The target is a bacterial BclA C-terminal domain-containing protein.

Target sequence: MPPDGATTVAPGADVTFPQNGPNSGTDISRVEPGTFNLAQAGTYYVMFEVSVDEAGQLLLTLNGEDLPYTTVGRATGTSQIVGMALVTTAVENSTLTVRNPAGNPTSLTLTPLAGGTQPVSAHLVIMQIG

Starting binder sequence: DEEAEAERLFAEMGRVARENRKRNGKPRITLFSDRPSHFGKTGAAMKKVIEALKSGDPKKLRKAMREFAAAIISQ

Here is the predicted structure of the unmutated complex.
Amino acid sequence: MPPDGATTVAPGADVTFPQNGPNSGTDISRVEPGTFNLAQAGTYYVMFEVSVDEAGQLLLTLNGEDLPYTTVGRATGTSQIVGMALVTTAVENSTLTVRNPAGNPTSLTLTPLAGGTQPVSAHLVIMQIG
Amino acid sequence: DEEAEAERLFAEMGRVARENRKRNGKPRITLFSDRPSHFGKTGAAMKKVIEALKSGDPKKLRKAMREFAAAIISQ
Repeated sequence: MPPDGATTVAPGADVTFPQNGPNSGTDISRVEPGTFNLAQAGTYYVMFEVSVDEAGQLLLTLNGEDLPYTTVGRATGTSQIVGMALVTTAVENSTLTVRNPAGNPTSLTLTPLAGGTQPVSAHLVIMQIG
Repeated sequence: DEEAEAERLFAEMGRVARENRKRNGKPRITLFSDRPSHFGKTGAAMKKVIEALKSGDPKKLRKAMREFAAAIISQ
């Protein structure tokens, strides 16, 4: 079963997280299924987990620009790509995405694993800490 | 090594969280997901992170963040 977000994320495209979990406010919000607004300039802790079928990489973008230092990946398929980073924004209403880097050769297929009964295959946590 | 890396990350987050609490008293944190999931193991762990941030206690925050990372990875 594909998730509510995109089931395949092509190079250069962003992972989608269309559902909300626990929230502590409105200063961090989804403006498109794969794009998140950070209202205040500040420092944010960002963590993501995305289960995919393919070997590949994901990174964070800020205001449309890749943040290479945030790149993580797995050399083997059918696994979780987990990333964590501190991101500092200089301006109000910066936007953040989780992207399959445009230069990579492989689309990533989000998979909730067939045997599971709770098929959440992608999480994104954004926490302002300064 | 991994333990030293974790200690450095915790120290940075602890300092920034305490400073942020002094200035406005309300942590800003949000979880998003690809499917409706509202209170599973990951959601419960996130609530503990929120409470630890409100407390301003670096030991609580370190513990909550470690448990949250474990919950995410175990899926």

Every structure and outcome here comes from a model's prediction rather than an experiment.

## Round 1: Position 53

Does Leu53Gly enhance binding to the target? No, it is predicted to reduce binding. Leu53, in the binder's second helix, rests against the target's Met127, and with glycine there the model cannot place the binder reliably. Glycine removes the hydrophobic side chain and tends to loosen helices, and either effect could matter. The starting design remains the baseline, the design each new change is made on.

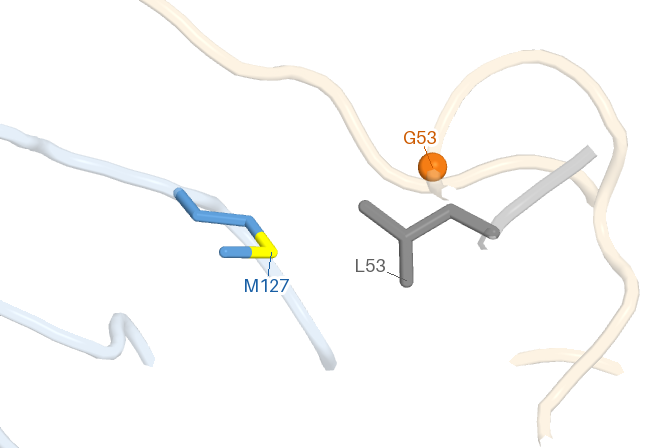
Leu53Gly beside the target's Met127, with the old side chain gray, the new one orange and target residues blue. These views use one predicted model apiece and draw its polar contacts as dashes; the description keeps to bonds found in a majority of the models.

## Round 2: Positions 35, 46 and 49

What does Arg35Gln + Met46Phe + Val49Asn do to affinity? It lowers the predicted affinity. The binder's loop residue Arg35 touches the target's Pro3; in the second helix, Met46 meets the target's Pro22 and Val125, while Val49 has no steady partner. The variant finds no dependable binding position, and the lost charge, rigid ring and new polar group cannot be judged separately.

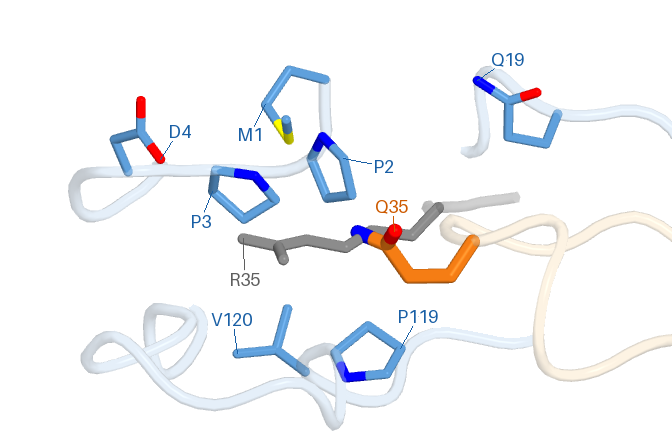
Arg35Gln near the target's Pro3, Asp4 and Val120.

## Round 3: Positions 28 and 29

Is Arg28Lys + Ile29Leu a stronger binder than the baseline? No, it is modelled as weaker. Both positions lie in the binder's strand, which pairs with the target's backbone. Arg28 forms a salt bridge with the target's Asp27, and Ile29 lies against its Val125 and Met127. Charge and hydrophobicity are preserved, yet the placement becomes uncertain, suggesting that side-chain shape matters here.

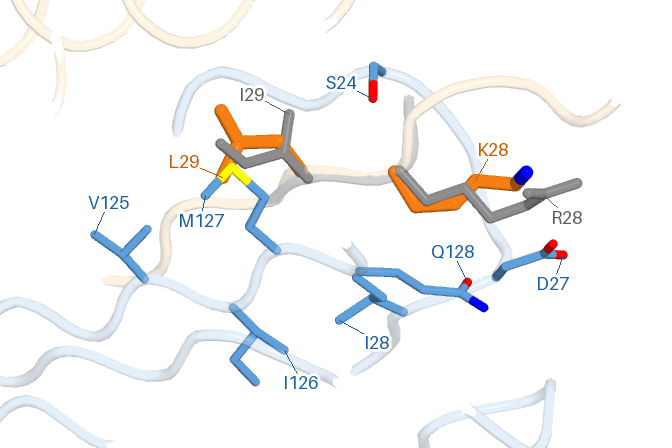
Arg28Lys + Ile29Leu among the target's Asp27, Val125, Met127 and Gln128.

## Round 4: Positions 29 and 39

Might Ile29Met + Phe39Tyr be expected to bind more poorly? No, it should bind better, and it becomes the baseline. Met29 keeps isoleucine's contacts, including backbone bonds to the target's Ser24. In the binder's loop, Phe39 has no steady partner, whereas Tyr39 settles against the target's Gly21, Pro22 and His123. The binder's first helix also gains contact with the target's Met84, Ala85 and Leu86. Broader coverage plausibly helps, though neither change is tested alone.

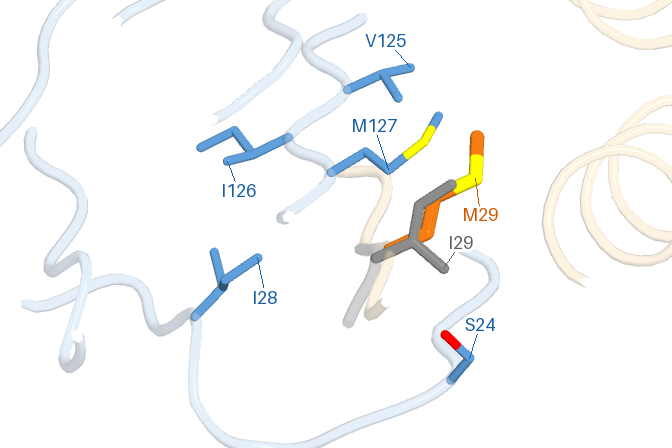
Ile29Met beside the target's Ser24, Val125 and Met127.

## Round 5: Positions 30, 32 and 35

How does Thr30Asn + Phe32Tyr + Arg35Lys alter recognition of the target? Predicted recognition improves greatly, and all three changes carry forward. In the strand, Asn30 keeps threonine's contacts and adds hydrogen bonds to the backbone of the target's Ser24 and Ile28. Tyr32 also bonds to that Ile28 backbone, but touches less of the target than phenylalanine does. Lys35 stays against the target's Asp4 without the salt bridge arginine makes in the preceding baseline. The new hydrogen bonds may help, but this round cannot divide the credit.

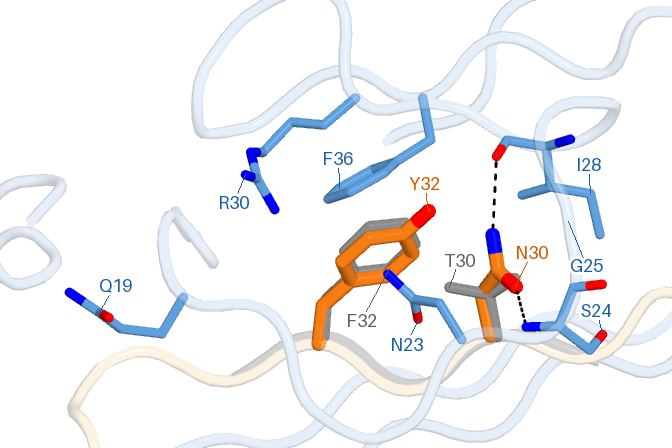
Thr30Asn + Phe32Tyr near the target's Ser24, Ile28 and Phe36.

## Round 6: Positions 9, 29 and 31

How does Leu9Ile + Met29Asp + Leu31Ala bind compared with the baseline? Far more weakly, the model predicts. Leu9, in the binder's first helix, covers the target's Tyr45, Met84, Ala85 and Leu86. Met29 lies on the target's Val125 and Met127, and Leu31 on its Gly21, Pro22 and His123. No convincing complex forms. A charge on a hydrophobic patch and a shortened side chain are both plausible causes.

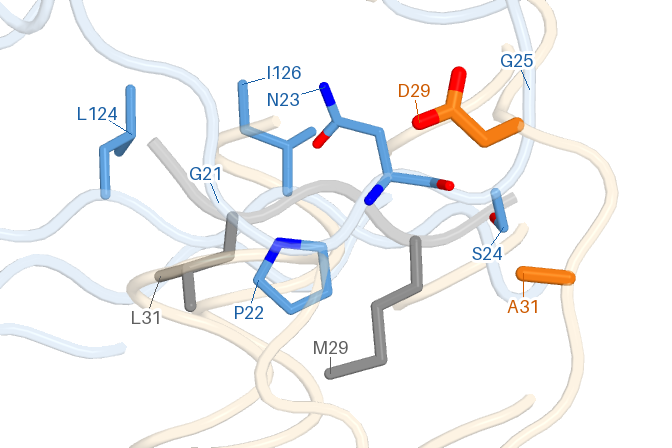
Met29Asp + Leu31Ala near the target's Gly21, Pro22 and Ser24, with the variant laid onto the earlier design's pose.

## Round 7: Positions 28 and 34

Does Arg28Ser + Asp34Glu enhance binding? No, predicted binding drops sharply. Ser28 keeps the backbone pairing with the target's Gln128 but loses the salt bridge to its Asp27 and the hydrogen bond to its Gln40. In the loop, the longer Glu34 stays by the target's Ala122 but gives up the backbone bond to its Gly5. Both ends of the strand seem less firmly held.

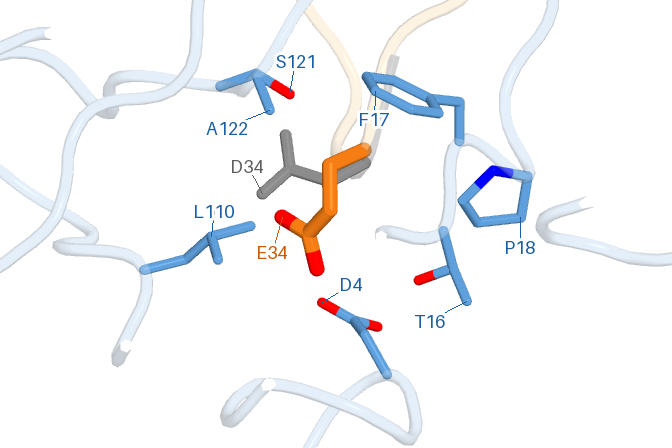
Asp34Glu near the target's Leu110, Ser121 and Ala122.

## Round 8: Positions 27 and 53

What does Pro27Tyr + Leu53Met do to affinity? It lowers the computed affinity considerably. Pro27, just before the binder's strand, makes a backbone bond to the target's Ser24, whereas Tyr27 only grazes that residue. Met53 still reaches the target's Met127, but the binder's first helix loses contact with the target's Tyr45 and Met84 through Leu9 and Phe10. Proline's rigidity may help position the strand, though either change could be responsible.

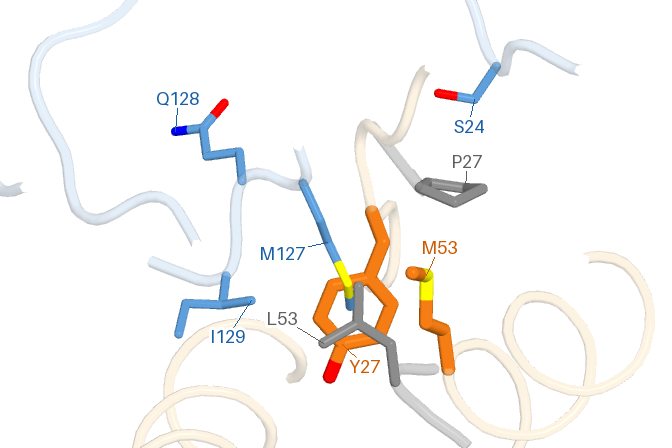
Pro27Tyr + Leu53Met near the target's Ser24, Met127 and Gln128.

## Round 9: Position 31

Is Leu31Phe a stronger binder than the baseline? No, it is predicted to be much weaker. Phe31 keeps the backbone pairing with the target's Gly21 and Pro22, but trades contact with its His123 for Val125 and loses the bond to its Asn23. Some first-helix contacts go too. The ring probably fits this space less well than leucine and shifts the binder.

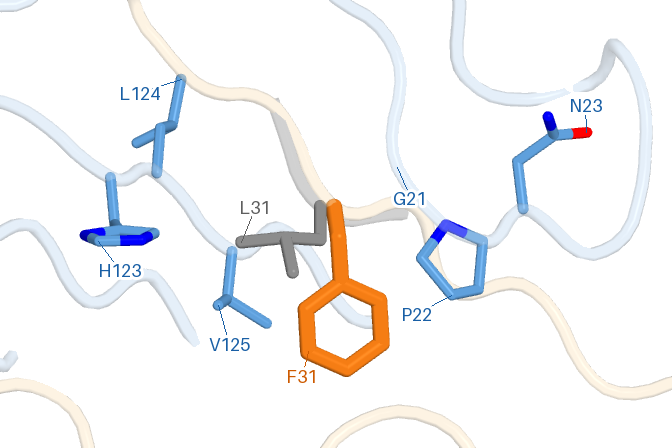
Leu31Phe among the target's Gly21, Pro22, His123 and Val125.

## Round 10: Positions 35 and 43

Might Lys35Gln + Gly43Phe be expected to bind more poorly? Yes, much poorer binding is expected. Lys35 lies against the target's Asp4 and Val120, while Gly43, in the second helix, just brushes its Pro22. The model no longer settles on an arrangement. Glutamine removes a positive charge beside an acid, and phenylalanine may crowd a spot that previously holds no side chain.

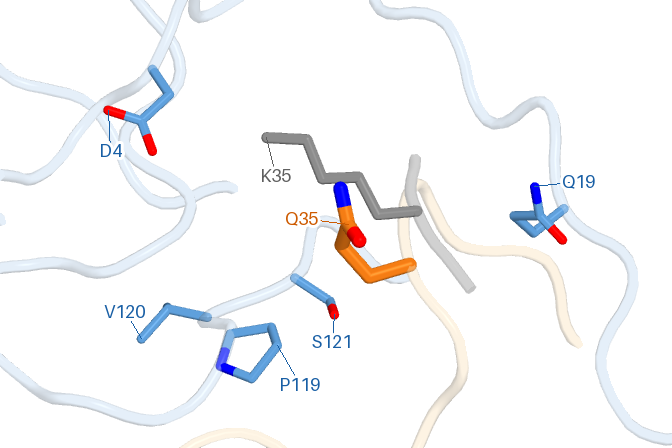
Lys35Gln near the target's Asp4 and Val120.

## Round 11: Position 49

How does Val49Ile alter recognition? Modelled recognition worsens markedly. Val49 now touches the target's Met127, and isoleucine does too, but Ala69 and Ile73 in the binder's third helix lose the target's Met47. The extra carbon may nudge the helices out of place, although the local contacts do not explain so large a drop.

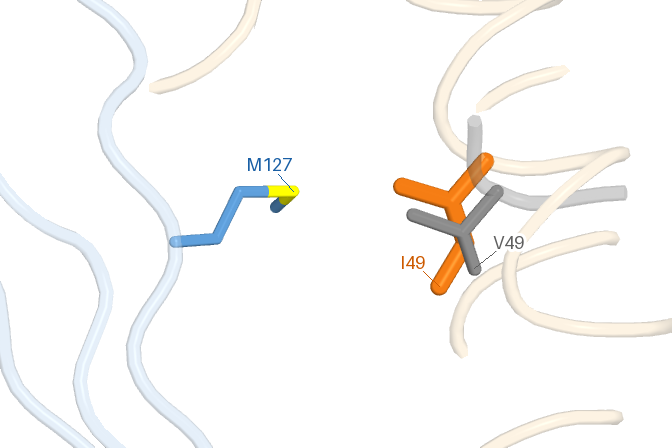
Val49Ile beside the target's Met127.

## Round 12: Positions 20 and 73

How does Asn20Val + Ile73Ser bind compared with the baseline? It is predicted to bind far more weakly. In the first helix, Asn20 touches the target's Gly130, which valine fails to hold. Ile73 covers the target's Met47 and Val82 and bonds through its backbone to the target's Gln80, whereas serine makes only glancing contact nearby. A small polar group seems ill suited to that hydrophobic patch, though both changes shed contacts.

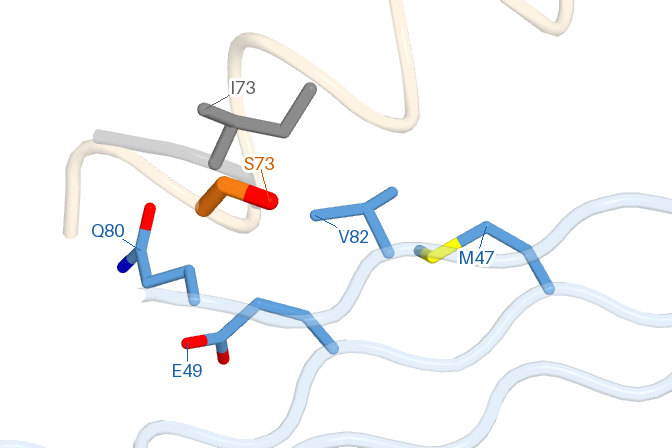
Ile73Ser near the target's Met47, Gln80 and Val82.

## Round 13: Positions 23, 53 and 73

Does Arg23Thr + Leu53Glu + Ile73Leu enhance binding? No, it greatly reduces predicted binding. Arg23, in the first helix, only skims the target's Gly130, while Leu53 and Ile73 rest on its Met127 and Met47 respectively. The variant cannot be placed with confidence. Glutamate's charge against methionine is a likely problem, but it is not isolated.

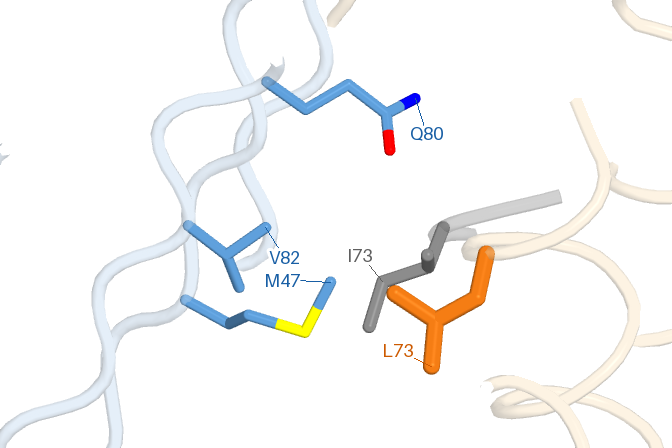
Ile73Leu near the target's Met47, Gln80 and Val82.

## Round 14: Position 32

What does Tyr32Phe do to affinity? It raises the predicted affinity, and this reversal becomes the baseline. Without the hydroxyl, the ring swaps a hydrogen bond to the target's Ile28 backbone for close packing against that residue, while keeping the target's Phe36 and Leu124. This hydrophobic pocket apparently prefers a plain ring. The gain in round 5 therefore probably comes from Asn30, Lys35 or both.

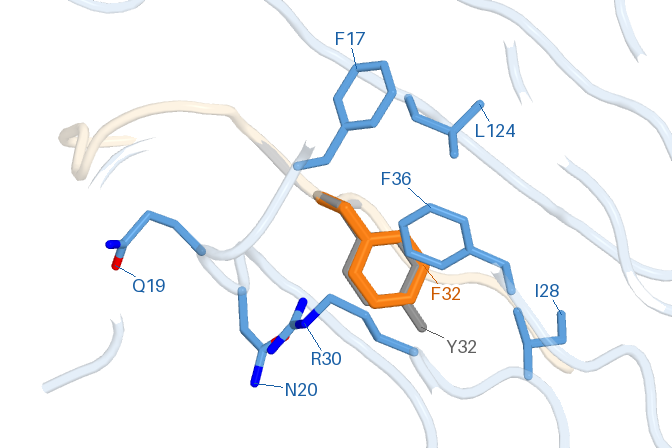
Tyr32Phe among the target's Ile28, Phe36 and Leu124.

## Round 15: Position 33

Is Ser33Ala a stronger binder than the baseline? Yes, it is computed to be stronger, and it carries forward. Both residues pair with the target's Gln19 through the strand's backbone, and no new contact explains the gain. Serine's hydroxyl has no steady partner on the target, so removing it may spare the cost of burying a polar group.

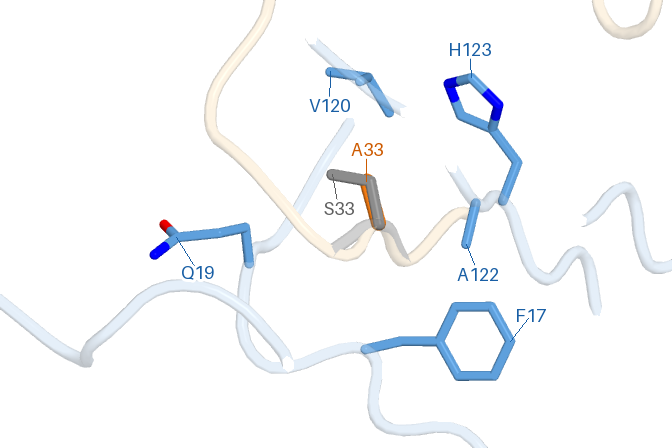
Ser33Ala near the target's Phe17, Gln19 and Val120.

## Round 16: Positions 10, 23 and 35

Might Phe10Tyr + Arg23Thr + Lys35Glu be expected to bind more poorly? Yes, far more poorly. In the baseline, Phe10 touches the target's Met84, Arg23 now bonds to the backbone of its Ala41 and Gly130, and Lys35 meets its Asp4. None of the replacements keeps a steady contact. Threonine probably lacks the reach, and glutamate may be repelled by the aspartate, but the effects are entangled.

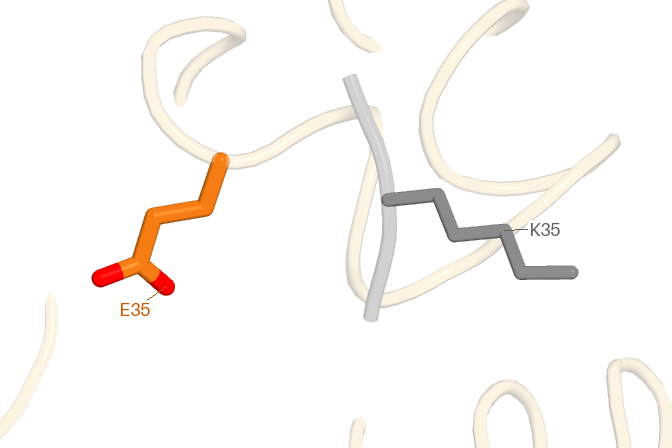
Lys35Glu, with the old binder laid onto the new pose and no target residue close enough to draw.

## Round 17: Position 53

How does Leu53Ile alter recognition? Predicted recognition deteriorates badly. Leu53 now touches both Met127 and Ile129 of the target, and isoleucine leaves the binder without a reliable placement. The two side chains are equal in size, but isoleucine branches nearer the backbone, which may suit neither the helix nor this patch.

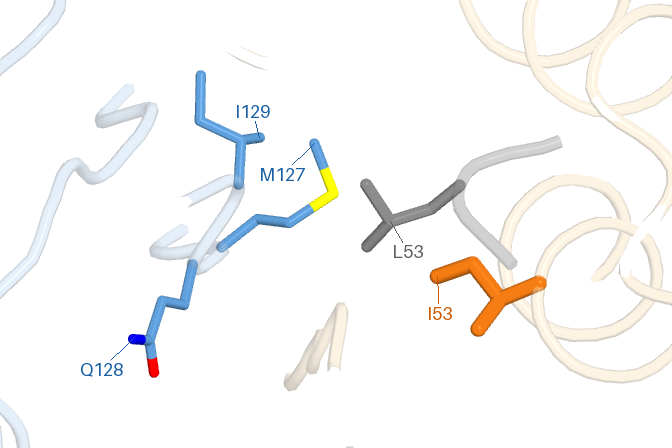
Leu53Ile near the target's Met127 and Ile129, with the variant laid onto the earlier design's pose.

## Round 18: Position 53

How does Leu53Met bind compared with the baseline? Much more weakly, according to the prediction. Methionine is hydrophobic but longer and more flexible, and the fit against the target's Met127 and Ile129 gives way to an uncertain complex. With glycine and isoleucine also losing as single changes, the site appears to need leucine's particular shape.

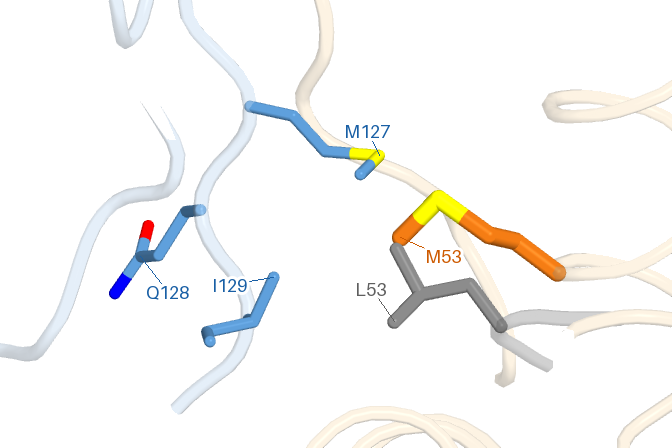
Leu53Met near the target's Met127, Gln128 and Ile129.

## Round 19: Position 32

Does Phe32Arg enhance binding? No, predicted binding falls steeply. Phe32 sits among the target's Ile28, Phe36 and Leu124, and with arginine no credible binding position emerges. A pocket that prefers phenylalanine to tyrosine is likely to be still less welcoming to a charge.

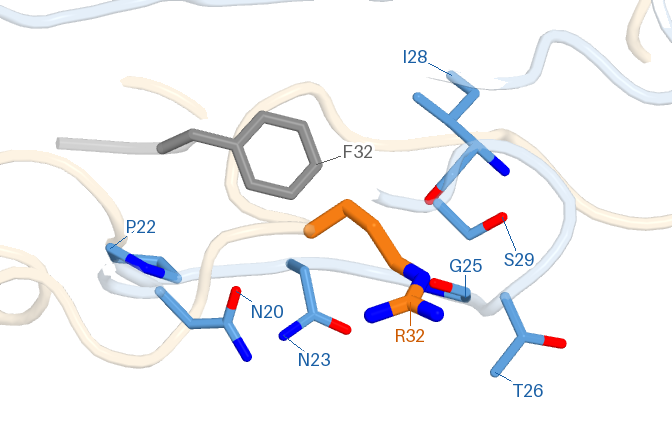
Phe32Arg near the target's Asn23 and Ile28, with the variant laid onto the earlier design's pose.

## What this target wants

The best design comes from round 15 and carries Ile29Met + Thr30Asn + Ser33Ala + Arg35Lys + Phe39Tyr. It is predicted to bind far better than the start, with a confidently modelled interface.

Final binder sequence: DEEAEAERLFAEMGRVARENRKRNGKPRMNLFADKPSHYGKTGAAMKKVIEALKSGDPKKLRKAMREFAAAIISQ

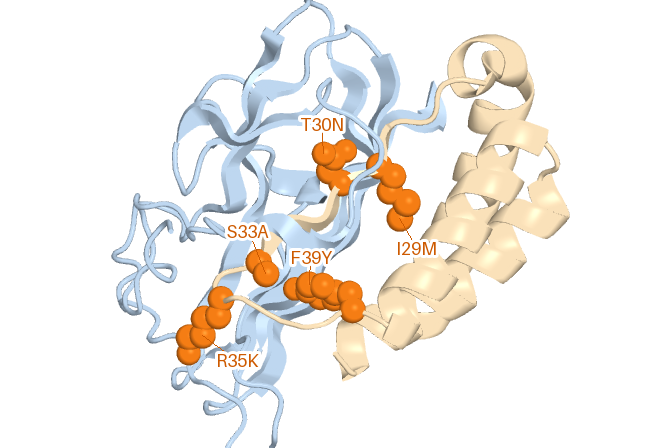
The whole final complex, with the target pale blue, the binder pale orange and side chains that differ from the start as orange spheres.

The predictions favor a binder strand, residues 28 to 33, that pairs with the target's backbone along Gln19 to Ser24 and Leu124 to Gln128. Single changes support leucine at 31, phenylalanine in the hydrophobic pocket at 32, and alanine at 33. Grouped changes suggest, less firmly, Arg28 beside the target's Asp27, hydrophobic Met29, hydrogen-bonding Asn30, short Asp34, positive Lys35 near the target's Asp4, and Tyr39 against its His123.

Around the strand, the predictions favor closely fitted hydrophobic side chains on the binder's helices: Val49 and Leu53 on the target's Met127, Leu9 and Phe10 on its Met84, and Ile73 on its Met47 and Val82. They disfavor charges on these patches, polar groups at 32, and extra bulk at 31 or 49. Even conservative swaps at 53 are best avoided, since shape appears to count as much as hydrophobicity.